Interviewer: What surface of the target does this binder cover?

Designer: A patch of helices and loops on DNA polymerase III subunit chi from Gammaproteobacteria, where aromatic side chains lie among charged ones. The binder is a helical miniprotein of 69 residues. All structures and outcomes here are computed predictions, not measurements.

Interviewer: The target sequence is: MTQIDFYTLADEQEAARLDFACRLIETIWRKGHQLYVFVDDDVAVAHLDELLWAFRADSFVPHARLDSQVQAPIHVGCDEAGGTHHDVLVNLAAQIPACFSRFERVTEIITADEQVLQNKREAWRFYRQRGYPLKHHDMRR

The starting binder is: QDKEDYKKLVKLIREFKALHKSNPSNPEKELDELIEELSDLAKSTKNKDIKFRAEQTLEFLKEWKKAIQ

Computed backbone of the complex, before any changes:
């Protein structure tokens, strides 16, 4: 059954949320997992693609846009149907993608930004009401 | 040895990123050199993490090479 992991950050800035996401993606990939990173739209796809290239100079995180049809351990996309990966979904979008339950794990990232906080409280209720196991990682300490 | 393997991996990653950023019209020679060096590192290293990272980078380079042919 899909396990849901929520990470809570102290910072309210989306840039901090995306930097944390890049570092988390690298950690998960280095453990041998394949990931789908779901974002809101094509602008966000392009932005995250650029960040994954640049966030750490001495590291390479192999990734490709889902719609490019390039094979990679990490796909970035805004398609709710997802691709072929089923290990980890990293959800950076406002919505929960329809494909979420095909993954072994789903990651949600919360900041102090009021809209993100409210949106992810709704996501928490969604998962809890459907009986998914939930784990909360408090990164503010 | 792990220290030297890590330095080699980082060197190759930086070279690869520079190549990708410059986006040359004919990167095939540089790609072949990177593929060879990453393959050699992946075969020789005894560090599992370095081996994994080298292999994953190598797979990406091979896909890039296929895309330009």
């Amino acid at each position: 059954m899909t396990q849901i992991d929520f990470y809570t950050l102290a910072d309210e800035q989306e840039a901090a949320r995306l930097d944390f996401a890049c570092r988390l993606i690298e950690t998960i990939w280095r453990k041998g997992h394949q990931l789908y990173v779901f974002v809101d739209d094509d602008v966000a796809v392009a932005h995250l693609d650029e960040l994954l290239w640049a966030f750490r100079a001495d590291s390479f995180v192999p990734h490709a846009r889902l719609d490019s049809q390039v094979q990679a351990p990490i796909h970035v996309g805004c398609d709710e149907a997802g691709g072929t990966h089923h290990d980890v979904l990293v959800n950076l979008a406002a919505q929960i993608p329809a494909c979420f339950s095909r993954f072994e794990r789903v990651t949600e990232i919360i900041t102090a930004d009021e809209q993100v906080l409210q949106n992810k409280r709704e996501a928490w209720r969604f998962y809890r009401q459907r009986g998914y196991p939930l784990k909360h990682h408090d990164m503010r300490r | 040895q792990d220290k030297e393997d890590y330095k080699k991996l980082v060197k190759l990653i930086r070279e690869f990123k520079a190549l990708h950023k410059s986006n040359p019209s004919n990167p095939e020679k540089e790609l072949d050199e990177l593929i060879e060096e990453l393959s050699d590192l992946a075969k020789s290293t005894k560090n599992k993490d370095i081996k994994f990272r080298a292999e994953q980078t190598l797979e990406f380079l091979k896909e890039w090479k296929k895309a330009i042919q």

How do they meet?

Designer: In binder helix 1, V10, I13, F16 and H20 cover target W53 and the D58 to F60 loop, while K17 hydrogen-bonds to the target backbone. In helix 3, D49 forms a salt bridge with target R30, and binder F52, R53 and Q56 lie against target W29. Binder F60 rests on target W53, F60 and P62.

Interviewer: What happens with F16V in helix 1 and E33K in helix 2?

Designer: That mutant ranks better and becomes the running best. The smaller valine still touches target W53 but leaves target F60, while binder H20 gains a hydrogen bond to W53. Position 33 has no steady target contact, though neither change can be credited alone.

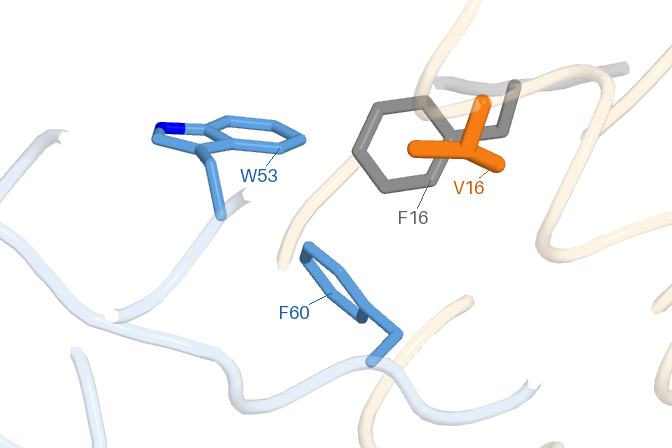
F16V beside target W53 and F60, with the old side chain gray, the new one orange and target residues blue. Each close-up shows one of several predicted models, with close polar atoms joined by dashes; the text goes by what most predictions agree on, which may be fewer bonds.

Interviewer: And H20R in helix 1, with S25A in a loop?

Designer: It ranks far worse. Arginine still lies against target W53 but lacks histidine's hydrogen bond, which may contribute. Position 25 makes no lasting contact either way.

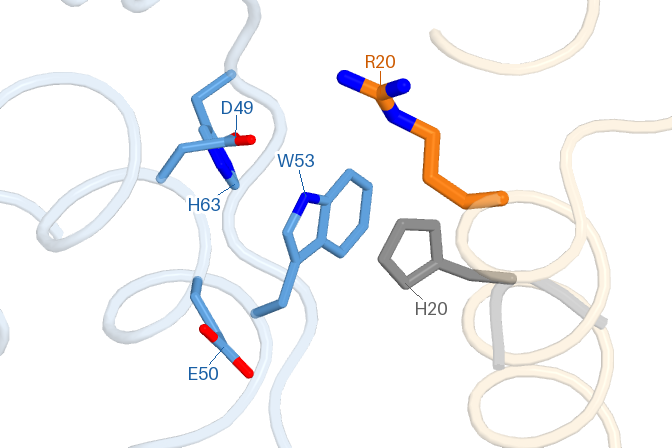
H20R with target D49, E50, W53 and H63.

Interviewer: What about K33R with D49E?

Designer: The pair comes out behind in the prediction. Position 33 stays off the interface. The longer glutamate keeps the salt bridge to target R30, but binder R53 stops packing there, suggesting that geometry matters as well as charge.

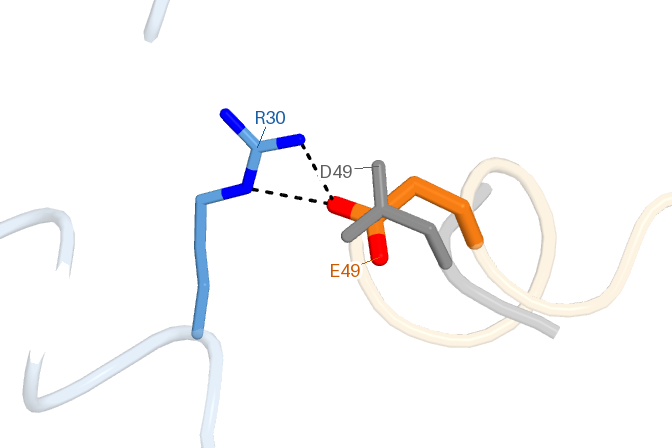
D49E beside target R30.

Interviewer: How do K17V, R53A and, in helix 3, E63K fare?

Designer: They rank far worse, with no reliable placement on the target. Valine cannot supply lysine's hydrogen bonds to the backbone of target W53, R56 and S59, a plausible cause. However, the other changes replace residues that touched target R30 and Q71.

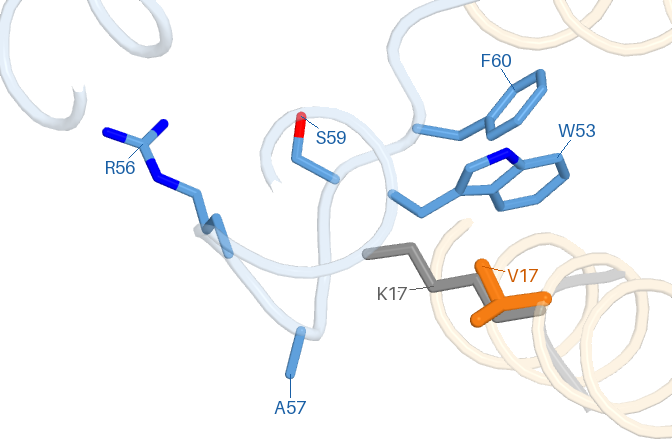
K17V laid onto the earlier pose, with target W53, R56, A57, S59 and F60.

Interviewer: Y6K and H20L, both in helix 1?

Designer: This mutant falls far behind. Leucine touches target W53 but cannot hydrogen-bond to it, and binder V16 and K17 shift their packing from W53 to target F60. Binder Y6's faint contact with target D58 also disappears.

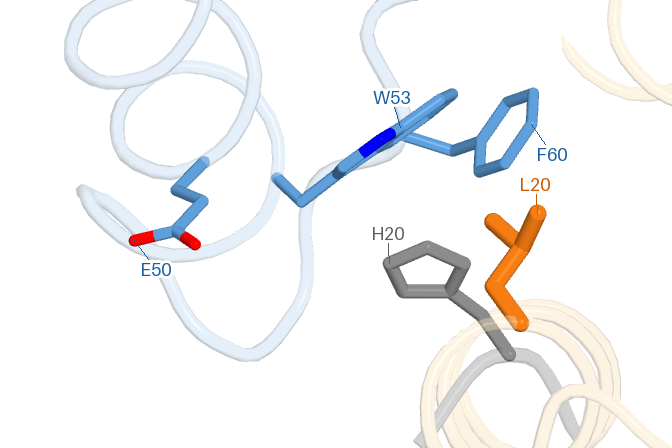
H20L with target E50, W53 and F60.

Interviewer: What if D49E comes with Q56S?

Designer: It ranks worse. The shorter serine touches target W29 without glutamine's hydrogen bond, and binder F52 leaves target G32. As in the earlier D49E mutant, the salt bridge survives while binder R53 loses its packing on target R30, so glutamate may share the blame.

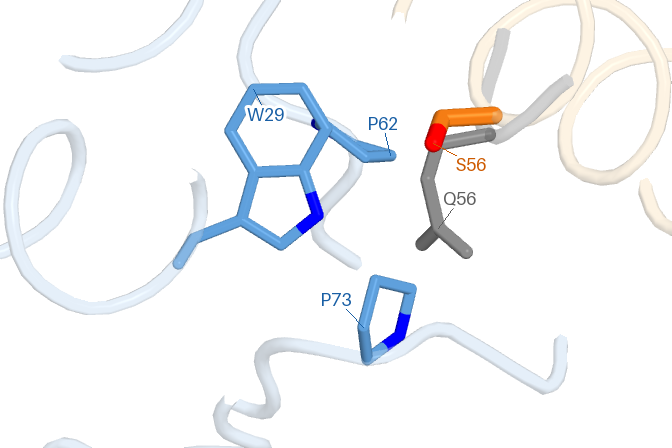
Q56S with target W29, P62 and P73.

Interviewer: How does R53W with F60G compare?

Designer: That mutant ranks far worse, with no reliable pose. Glycine removes the ring that covered target W53, F60 and P62, and tryptophan adds bulk at a position that faced target R30. Either could upset the fit, and their effects cannot be separated.

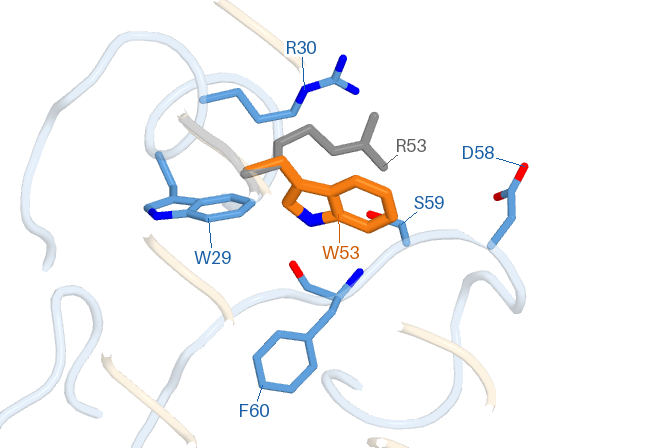
R53W laid onto the earlier pose, with target W29, R30, D58, S59 and F60.

Interviewer: What about H20R and Q56G, plus L38F in helix 2?

Designer: Together they come out ahead, joining F16V and E33K in the running best. Binder R20 lies on target W53 and now forms a salt bridge with target E50, absent in the earlier H20R mutant. That may offset the lost hydrogen bonds to target W53 and W29. Glycine only grazes target W29 and P62, and binder F38 has no steady contact, so why arginine behaves differently here is unclear.

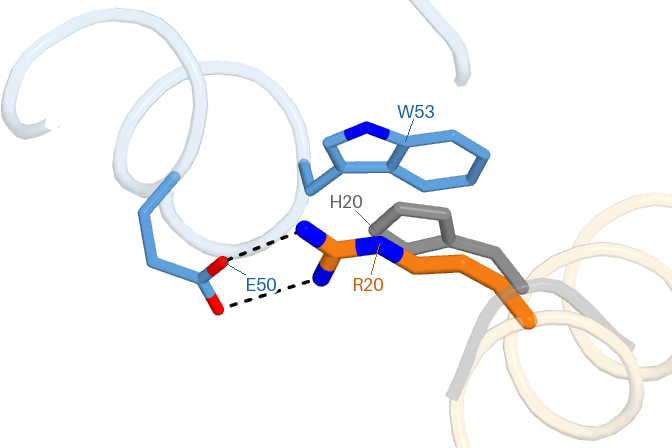
H20R beside target E50 and W53.

Interviewer: What do K17E, D49Q and E63D do?

Designer: They rank far worse, and the prediction cannot place the binder with confidence. Glutamate cannot donate lysine's hydrogen bonds to backbone carbonyls, and glutamine removes the charge paired with target R30. Either could matter, as could shortening binder E63, which touched target V70.

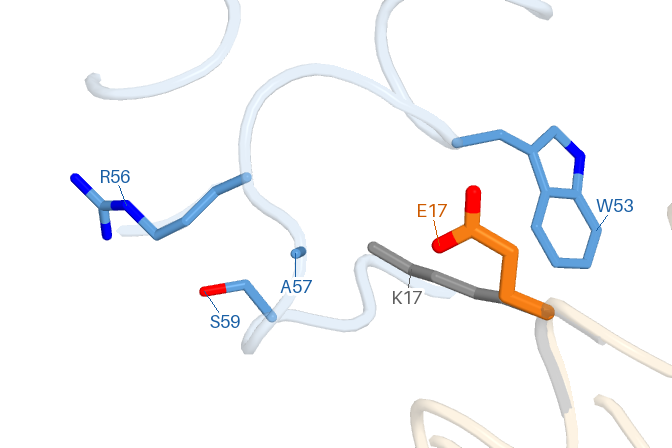
K17E laid onto the earlier pose, with target W53, R56, A57 and S59.

Interviewer: And K17E alongside R20K and F52L?

Designer: The mutant lands far behind, without a dependable pose. Every mutant replacing binder K17 has ended this way, which suggests it is an anchor, although it never changes alone.

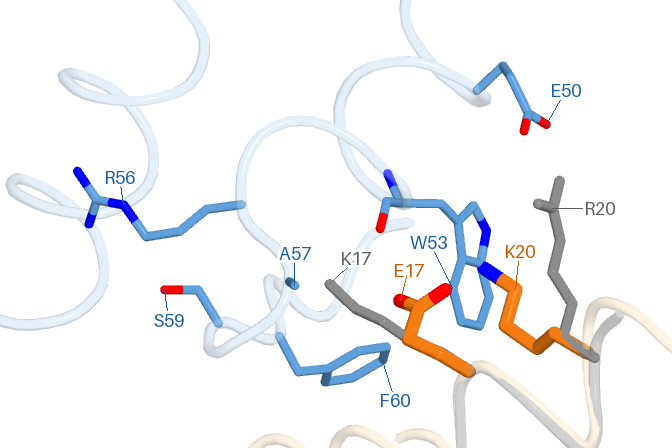
K17E and R20K laid onto the earlier pose, with target E50, W53, R56 and S59.

Interviewer: How about V10A, F60S and E63V?

Designer: All three together rank far worse. Serine hydrogen-bonds to the backbone of target V61 but gives up the ring's packing on target F60 and P62. Alanine loses contact with target D58, and binder R14 loses its salt bridge there. Valine's contacts with target A64, V70 and A72 apparently do not compensate.

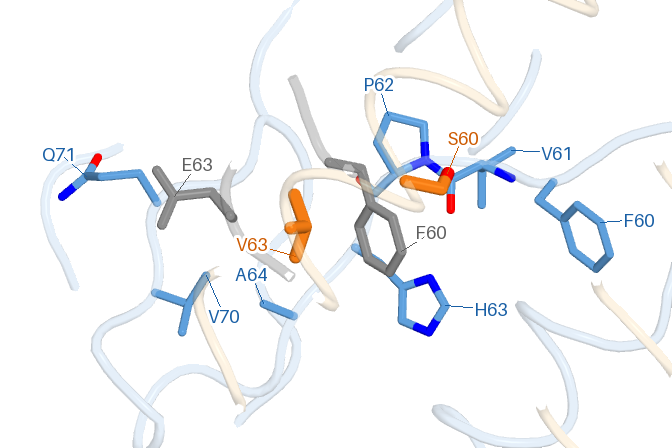
F60S and E63V with target F60, V61, P62, A64 and V70.

Interviewer: R14K in helix 1, with N26D in a loop?

Designer: The ranking is about level, so the running best stays. Lysine loses the salt bridge to target D58 and only brushes target A57, suggesting the bridge is dispensable. Position 26 has no steady contact.

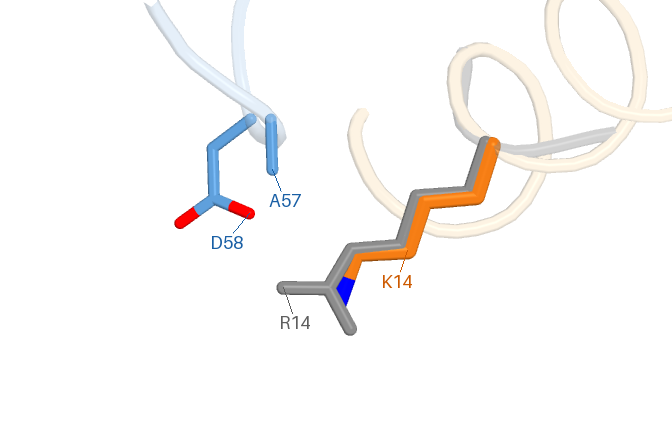
R14K beside target A57 and D58.

Interviewer: What comes of I13V with F52L?

Designer: Roughly a tie, and neither is kept. The smaller side chains lose target D58 and G32, but valine still covers target S59 and F60, and leucine target W29 and R30. That remaining packing seems sufficient.

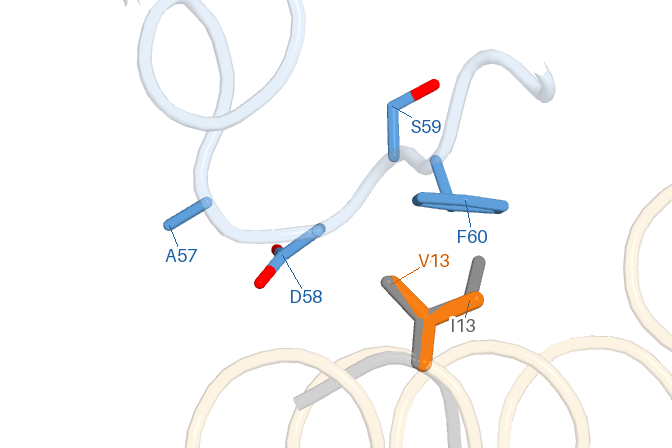
I13V with target A57, D58, S59 and F60.

Interviewer: And Y6H with G56Y?

Designer: That pair ranks far worse. Tyrosine gains packing on target W29, F60 and P62, plus a backbone hydrogen bond. Yet binder F52 loses target R30 and G32, and binder R53 loses target W29, so the bulky ring may displace its neighbours. Position 6 no longer grazes target D58.

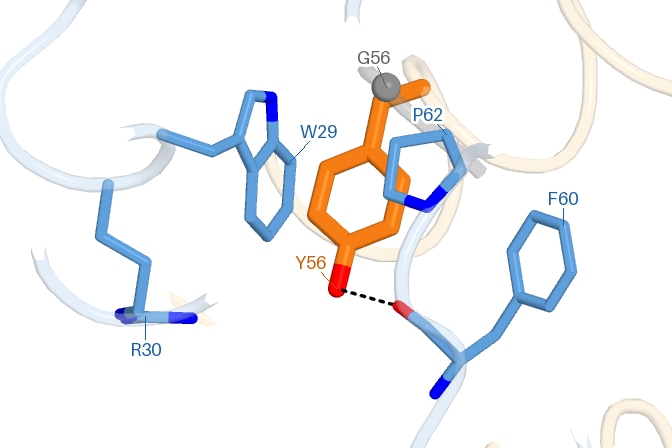
G56Y with target W29, R30, F60 and P62.

Interviewer: Where does R20K with F52Q land?

Designer: Behind the running best. Lysine keeps target W53 but misses the salt bridge to target E50. Glutamine trades packing on target W29 and G32 for a hydrogen bond to W29's backbone. Either loss could be responsible.

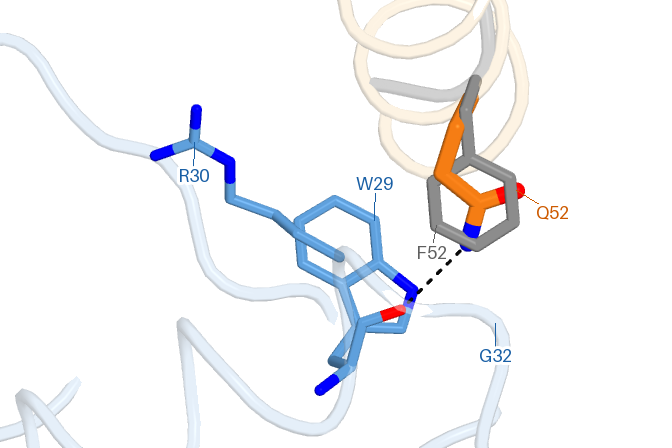
F52Q with target W29, R30 and G32.

Interviewer: What about D49F and R53L?

Designer: They come out far behind, with no trustworthy pose. Leucine removes a positive charge near target R30, but phenylalanine removes R30's acidic partner. Two hydrophobic side chains probably suit this charged spot poorly.

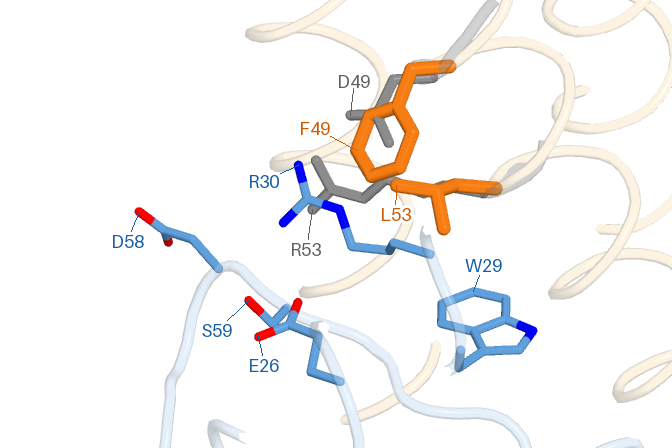
R53L and D49F laid onto the earlier pose, with target E26, W29, R30, D58 and S59.

Interviewer: Which design is best overall?

Designer: The one carrying F16V, H20R, E33K, L38F and Q56G. It ranks far better than the start, with a confidently predicted interface. Its sequence is: QDKEDYKKLVKLIREVKALRKSNPSNPEKELDKLIEEFSDLAKSTKNKDIKFRAEGTLEFLKEWKKAIQ

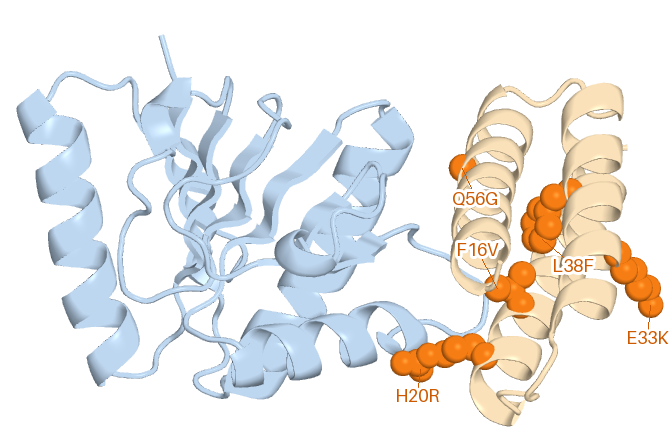
The final complex, target pale blue and binder pale orange, with side chains that differ from the start as orange spheres.

Interviewer: So what does this target want?

Designer: Since the changes come in groups, these are inferences. In binder helix 1, the predictions favor lysine at 17 for the target backbone, arginine at 20 when it reaches target E50, and hydrophobic side chains at 13 and 16. In helix 3, they favor aspartate at 49 facing target R30, a hydrophobic residue at 52 on target W29, and phenylalanine at 60 against target W53, F60 and P62. They discourage replacing binder K17 or D49, shrinking binder F60, or putting a bulky ring at 56.